Client: The target is an acetyltransferase from Lactobacillaceae: MNSKLYQDGVQESKRSKSLCFKLNQTDPSDIKTRAYLEELFEDRLPDDSNIWTPTQIDRAKPIKIGHNVFINHSLITVALGGIVIDDNVQIAPEVTLLTANHDIEHMNILKTAPIHIKEGAWIGAKAILLPGFTIGEHAIVGAGAIVTKDVEPYNVVGGNPAKVIKKLNK

The starting design is a 71-residue minibinder: SKSPSERAEALREVVEVALERMRGTQPPAITENRRRTASELLEDEEDPDIFAVLAGMAAEFVGPEELERLN

Co-folded model of the target and the binder:
């Protein structure tokens, strides 16, 4: 692993976790809550997007959030592998986004793979997205689903492992 | 225990409560998209998998009293 890349990842995790600690100790109606969110995302969080607290964003730098995105409380990220959330996405409470795993044979090595949640998708409460998958535009991930592969646009998936239940009309 | 048609009717009622509460807490554009999507899913309301998706999504916005209607 590149020493600078590793140090950058450790520093970003320390920064993000410290800001989440402050966020999670701040009254949600206090204007400081939004100020801490803006500091966490280094002013990259669009004005029309929001994240409710408490939140556990382990690394904010690898996360890109589009416009009109609403993320409910109790988000958990392992974001080292990158997370892209496009416009008009809704994420319900207690969703977990994982972009890294340890190599089982080399526990000091992290394998990363990005998550992409495309425009208009709706991620149900307590869903878990595993590393490396794309949620297609306007797709629905049912509450409690464990996503183990890409979800096609306009599909509704549910269960563990998540399976296609229905295709929505455009 | 309720029949499939009775469960479907209860689901519609619970979904409507959830959509009304969503309207009070979410931007209008999001609420309109969710109402359209819920209407489409309700076309298959007696399908157990669709029922579970709708009930799970509604649970974000309703309490135990509303959810008991689904039993």
């Amino acid at each position: 692993m590149n020493s600078k890349l590793y140090q950058d990842g450790v520093q970003e995790s320390k920064r993000s976790k410290s800001l989440c600690f402050k966020l999670n100790q701040t009254d949600p109606s206090d204007i400081k809550t939004r100020a801490y969110l803006e500091e966490l995302f280094e002013d990259r969080l669009p004005d029309d997007s929001n994240i409710w607290t408490p939140t556990q964003i382990d690394r904010a730098k690898p996360i890109k959030i589009g416009h009109n995105v609403f993320i409910n409380h109790s988000l958990i990220t392992v974001a080292l592998g990158g997370i892209v959330i496009d416009d008009n996405v809704q994420i319900a409470p207690e969703v977990t986004l994982l972009t890294a795993n340890h190599d089982i044979e080399h526990m000091n090595i992290l394998k990363t793979a990005p998550i992409h949640i495309k425009e208009g998708a709706w991620i149900g409460a307590k869903a878990i997205l595993l590393p490396g998958f794309t949620i297609g535009e306007h797709a629905i991930v049912g509450a409690g689903a464990i996503v183990t592969k890409d979800v096609e646009p306009y599909n509704v998936v549910g269960g563990n492992p998540a399976k296609v239940i229905k295709k929505l009309n455009k | 225990s309720k029949s499939p048609s009775e469960r479907a009717e209860a689901l519609r009622e619970v979904v409507e409560v959830a959509l009304e509460r969503m309207r009070g807490t979410q931007p209008p554009a999001i609420t309109e998209n969710r109402r359209r999507t819920a209407s489409e899913l309700l076309e298959d309301e007696e399908d157990p998998d669709i029922f579970a998706v709708l009930a799970g999504m509604a649970a974000e916005f309703v309490g135990p009293e509303e959810l008991e209607r689904l039993n």

Where does it sit?

Consultant: On target strands and loops that include Q90, W122, I165, K166 and L168, mainly through its second and third helices. All structures and binding effects here are computed, not measured.

Client: What is the expected outcome of the binder mutation R34→Y?

Consultant: Likely improved over the start, so it becomes the incumbent. In helix 2, arginine hydrogen-bonds to target Q90 and rests against W122. Tyrosine gives up the bond but keeps W122, while binder T37 and M57 gain target I140, and V53 gains target G142. An aromatic ring may suit the tryptophan better.

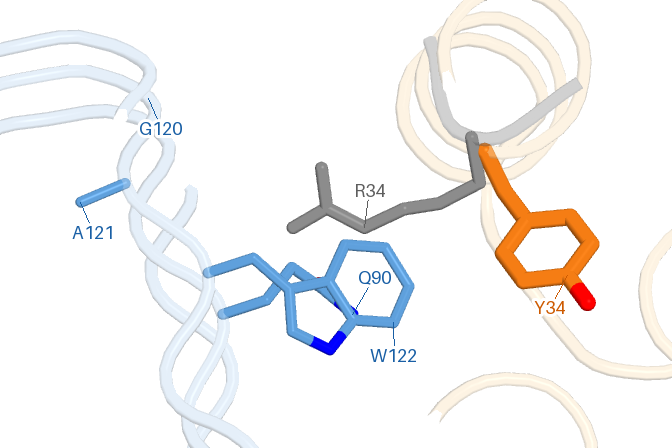
R34→Y, with the old side chain gray, the new one orange, and target Q90, G120, A121 and W122 blue. The close-ups each come from a single predicted structure, whose polar contacts are dashed; the description keeps to bonds found in a majority of the models.

Client: Is Y34→D positive, negative or null for affinity?

Consultant: Negative, the predictions say. Aspartate leaves target W122 and only grazes Q90, and the new contacts with target I140 from T37 and G142 from V53 disappear. Gains at binder P27 and P28 apparently cannot offset trading a ring for a short, charged group.

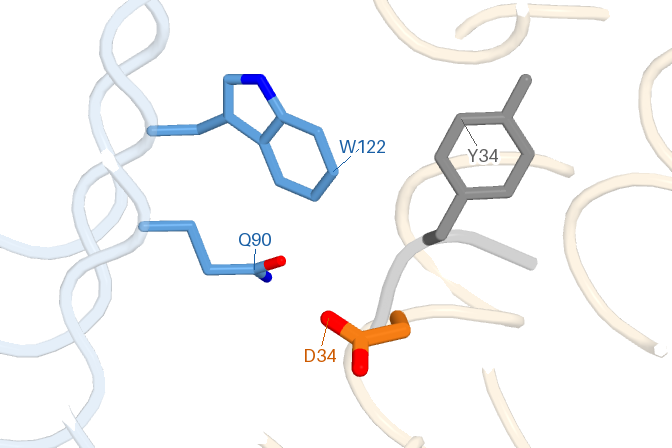
Y34→D with target Q90 and W122.

Client: Is binding lower or higher after E40→A?

Consultant: Predicted lower. This helix 2 glutamate lies along target L168 and N169, hydrogen-bonding to the N169 backbone. Alanine merely brushes target K166 and L168, which suggests that reach and hydrogen bonding matter here.

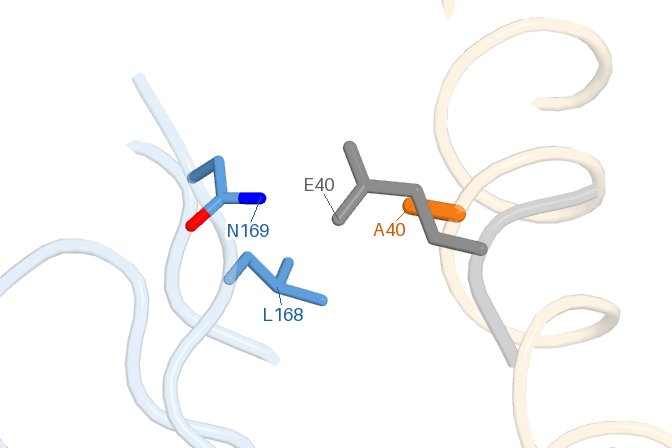
E40→A with target L168 and N169.

Client: Is Y34→F + E40→Q predicted to be the better binder?

Consultant: Yes, predicted better, and both carry forward. Phenylalanine stays against target W122, and glutamine preserves the glutamate's packing and backbone bond. Binder R36 gains a hydrogen bond to the target K170 backbone and E43 a salt bridge to target K166, while E60 loses target P93 and W122. This step alone cannot divide the credit.

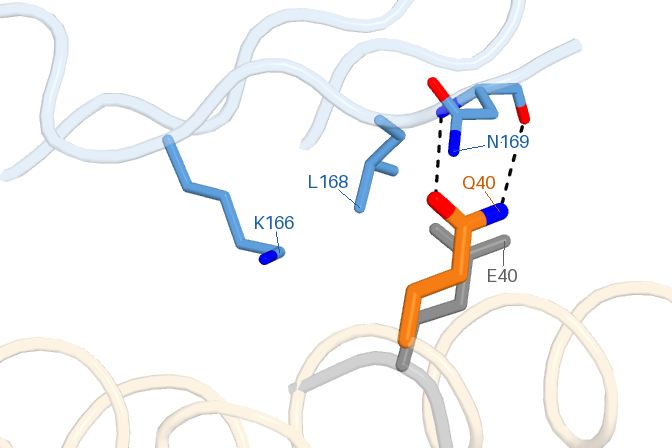
E40→Q with target K166, L168 and N169.

Client: Is F34→V bad news for binding?

Consultant: Yes, it is expected to be. Valine still meets target W122, but binder L41 loses target K166. A small, branched side chain probably covers tryptophan less well, and is less at home in a helix.

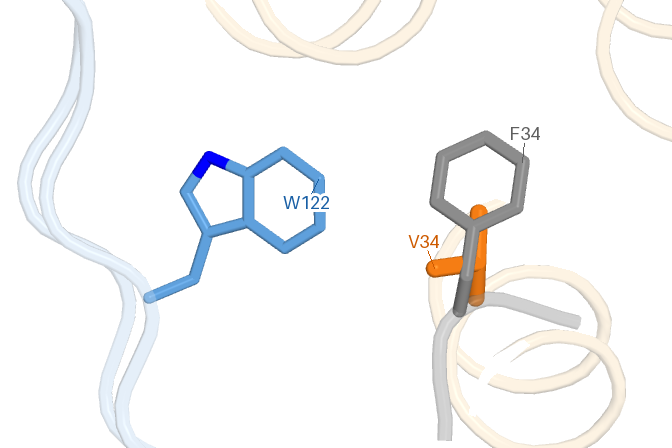
F34→V with target W122.

Client: How should I50→Y compare with the incumbent?

Consultant: Binding is predicted to be greatly impaired. Either side chain at this helix 3 position contacts target I165 and K166. Binder M22 gains target W122, and E43 loses its salt bridge. Those changes hardly explain so large a drop; tyrosine may be too bulky here.

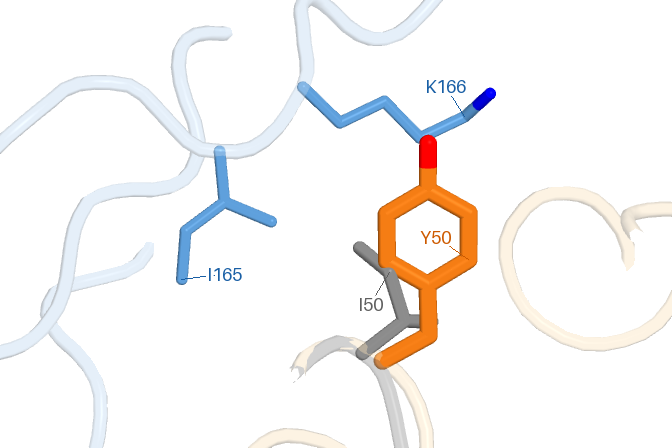
I50→Y with target I165 and K166.

Client: How would you rate Q40→L + E60→W for affinity?

Consultant: Strongly negative, as modelled. Leucine retains target L168 but loses N169 and its backbone bond. In helix 3, tryptophan extends position 60 from target A92 to N72 and P93 as well, while binder R36 and E43 lose their polar links. The lost bonds may outweigh the added packing, but neither mutation is isolated.

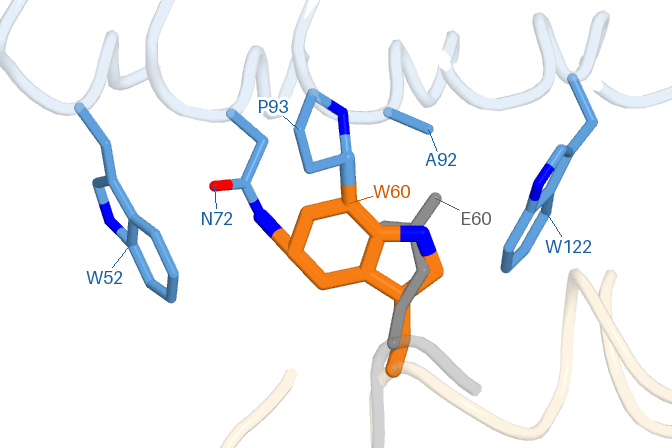
E60→W with target W52, N72, A92, P93 and W122.

Client: Does binding go down or up with P27→L + E60→I?

Consultant: Down, by prediction. The binder's loop proline skims target N68, whereas leucine finds no lasting partner. Isoleucine keeps target A92 and adds P93, but binder R36 loses its backbone bond. Either a looser loop or the loss of glutamate could be responsible.

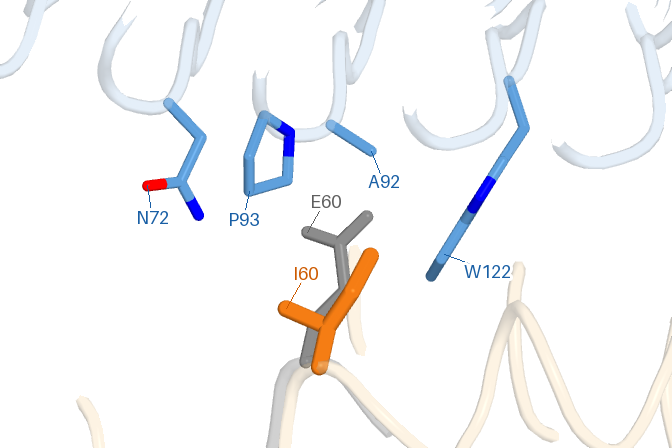
E60→I with target N72, A92, P93 and W122.

Client: Does R36→Q make a better binder?

Consultant: No, predicted comparable, so the incumbent stays. Arginine reaches from helix 2 to the target K170 backbone, while glutamine makes no persistent contact. That hydrogen bond seems to contribute little.

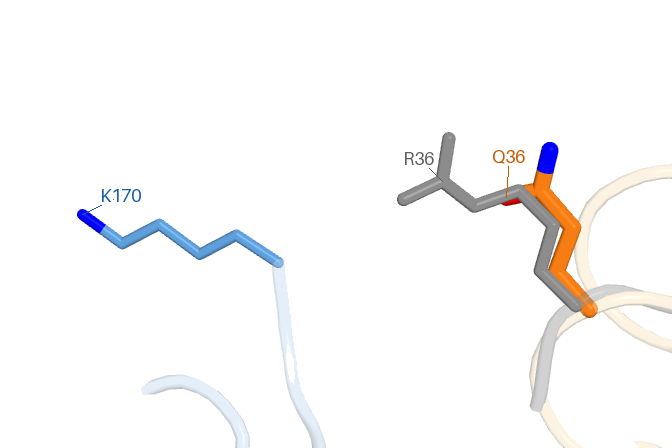
R36→Q with target K170.

Client: Would Q40→M + F61→L be bad news?

Consultant: Yes, very bad for predicted binding. Methionine still lies against target L168 and N169 but lacks the backbone bond. In helix 3, leucine drops the phenylalanine's contact with target W122. Binder E60 gains target P93, and the E43 salt bridge goes. Either mutation, or both, could account for the damage.

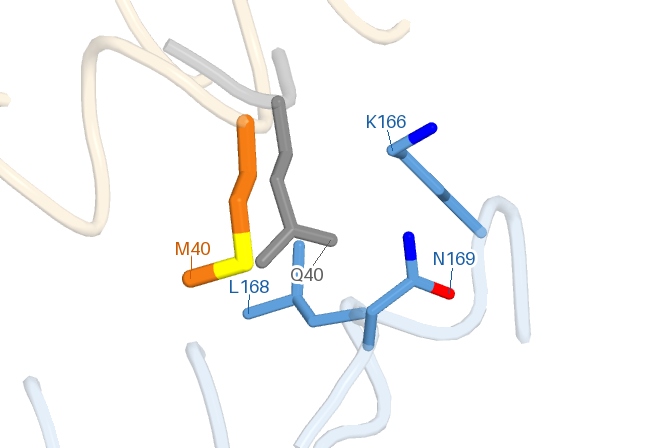
Q40→M with target K166, L168 and N169.

Client: What should I expect from Q26→M?

Consultant: Likely improved, and it becomes the incumbent. The binder's loop glutamine only grazes target Q90, whereas methionine settles against target F70. Binder M22 also gains target W122, and A29 gains target N88, though E43 loses its salt bridge. A flexible, nonpolar side chain plausibly suits the F70 ring.

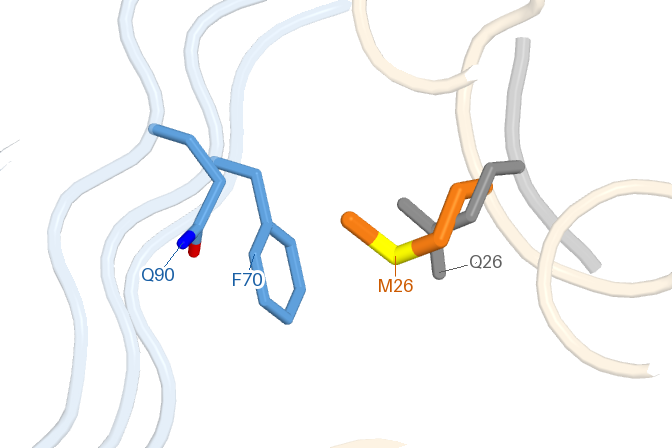
Q26→M with target F70 and Q90.

Client: Is I30→V positive, negative or null?

Consultant: Negative for computed affinity. This helix 2 isoleucine spans target F70, N88 and Q90, while valine reaches only Q90. Binder A29 also loses target N88, and V53 loses target G142. Being one carbon shorter appears to leave the patch underfilled.

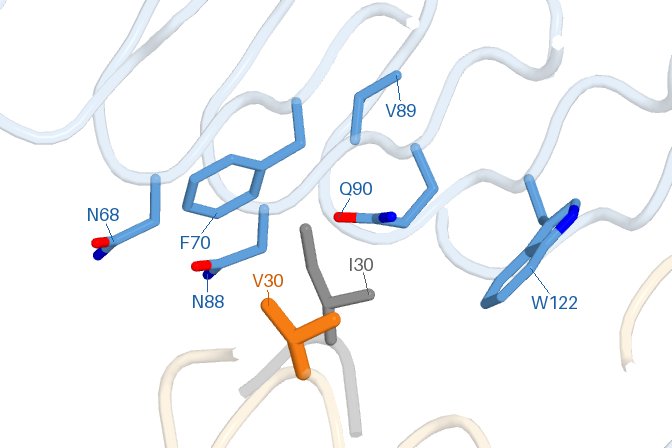
I30→V with target N68, F70, N88, V89, Q90 and W122.

Client: Is binding lower or higher after F34→Y?

Consultant: Predicted far lower. Both rings contact target W122. With tyrosine, binder E60 regains packing and a hydrogen bond there, but A29 and I30 lose target N88, and L41 loses target K166. This step isolates the hydroxyl, which may shift how the binder sits. Tyrosine outranks the starting arginine, yet in this background phenylalanine is much preferred.

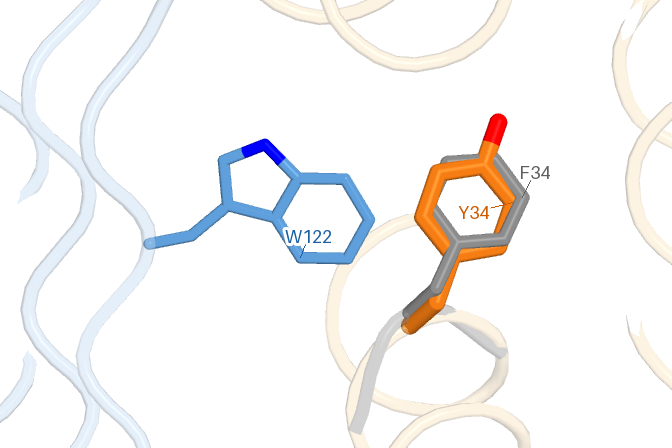
F34→Y with target W122.

Client: Is the D49→T variant predicted to bind better?

Consultant: No, predicted comparable, and it is not kept. Both residues touch target I165 from helix 3. Binder P27 gains target N68, while V53 loses target G142. The negative charge at position 49 seems dispensable.

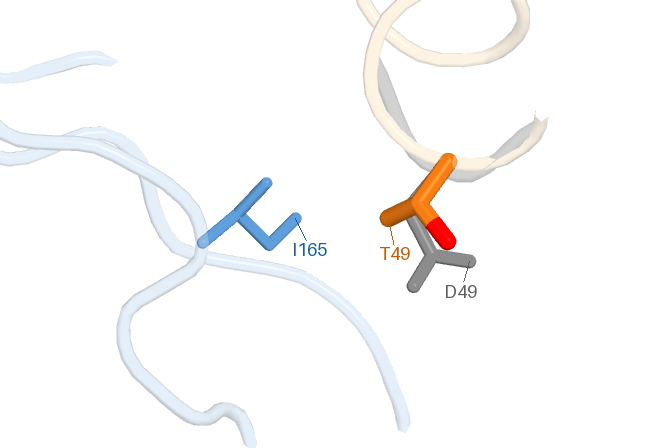
D49→T with target I165.

Client: Is A29→S bad news for binding?

Consultant: Yes, in the predictions. In helix 2, serine replaces alanine's packing against target N88 with a hydrogen bond, and binder I30 loses its own contact with that residue. The new bond may not repay the lost packing and the cost of taking water from a hydroxyl.

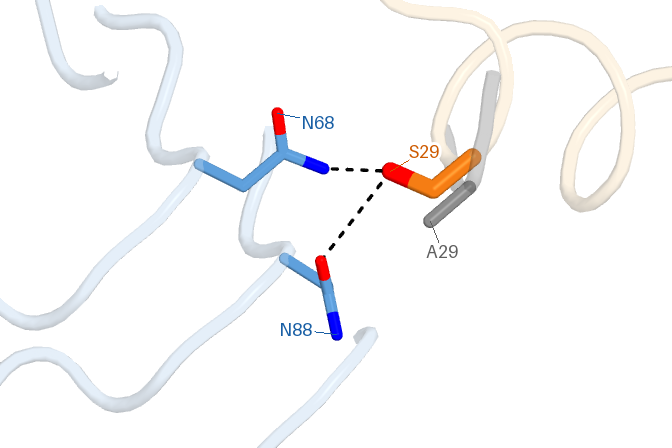
A29→S with target N68 and N88.

Client: Which design comes out best overall?

Consultant: The one carrying Q26→M + R34→F + E40→Q, predicted to bind far better than the start, with a confidently modelled interface: SKSPSERAEALREVVEVALERMRGTMPPAITENFRRTASQLLEDEEDPDIFAVLAGMAAEFVGPEELERLN

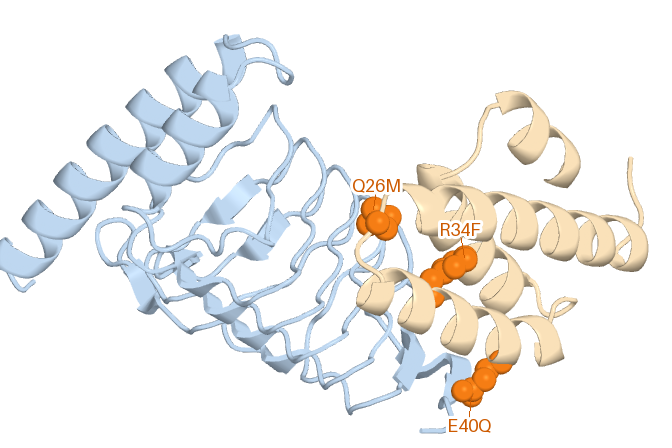
The whole final complex, with the target pale blue, the binder pale orange, and side chains that differ from the start as orange spheres.

Client: So what does this target want from a binder?

Consultant: The predictions favor nonpolar cover for the target's aromatic residues. Binder F34, M22, M57 and F61 gather around target W122, with phenylalanine the best residue tried at 34. Binder M26 and I30 cover target F70, while A29 and I30 meet target N88.

Toward the target's C-terminus, they favor a long polar side chain at binder position 40, glutamine or glutamate, that can hydrogen-bond to the target N169 backbone. Binder I50 fits against target I165 and K166, and D44 forms a salt bridge with the latter, although no step tests that bridge. Binder positions 36 and 49 tolerate the replacements tried.

They disfavor small or charged residues at 34, a hydroxyl there or at 29, shortening 30 or 40, and tyrosine at 50. Nonpolar replacements for 40 or 60 and leucine at 27 or 61 also fare poorly in pairs, where the blame cannot be divided.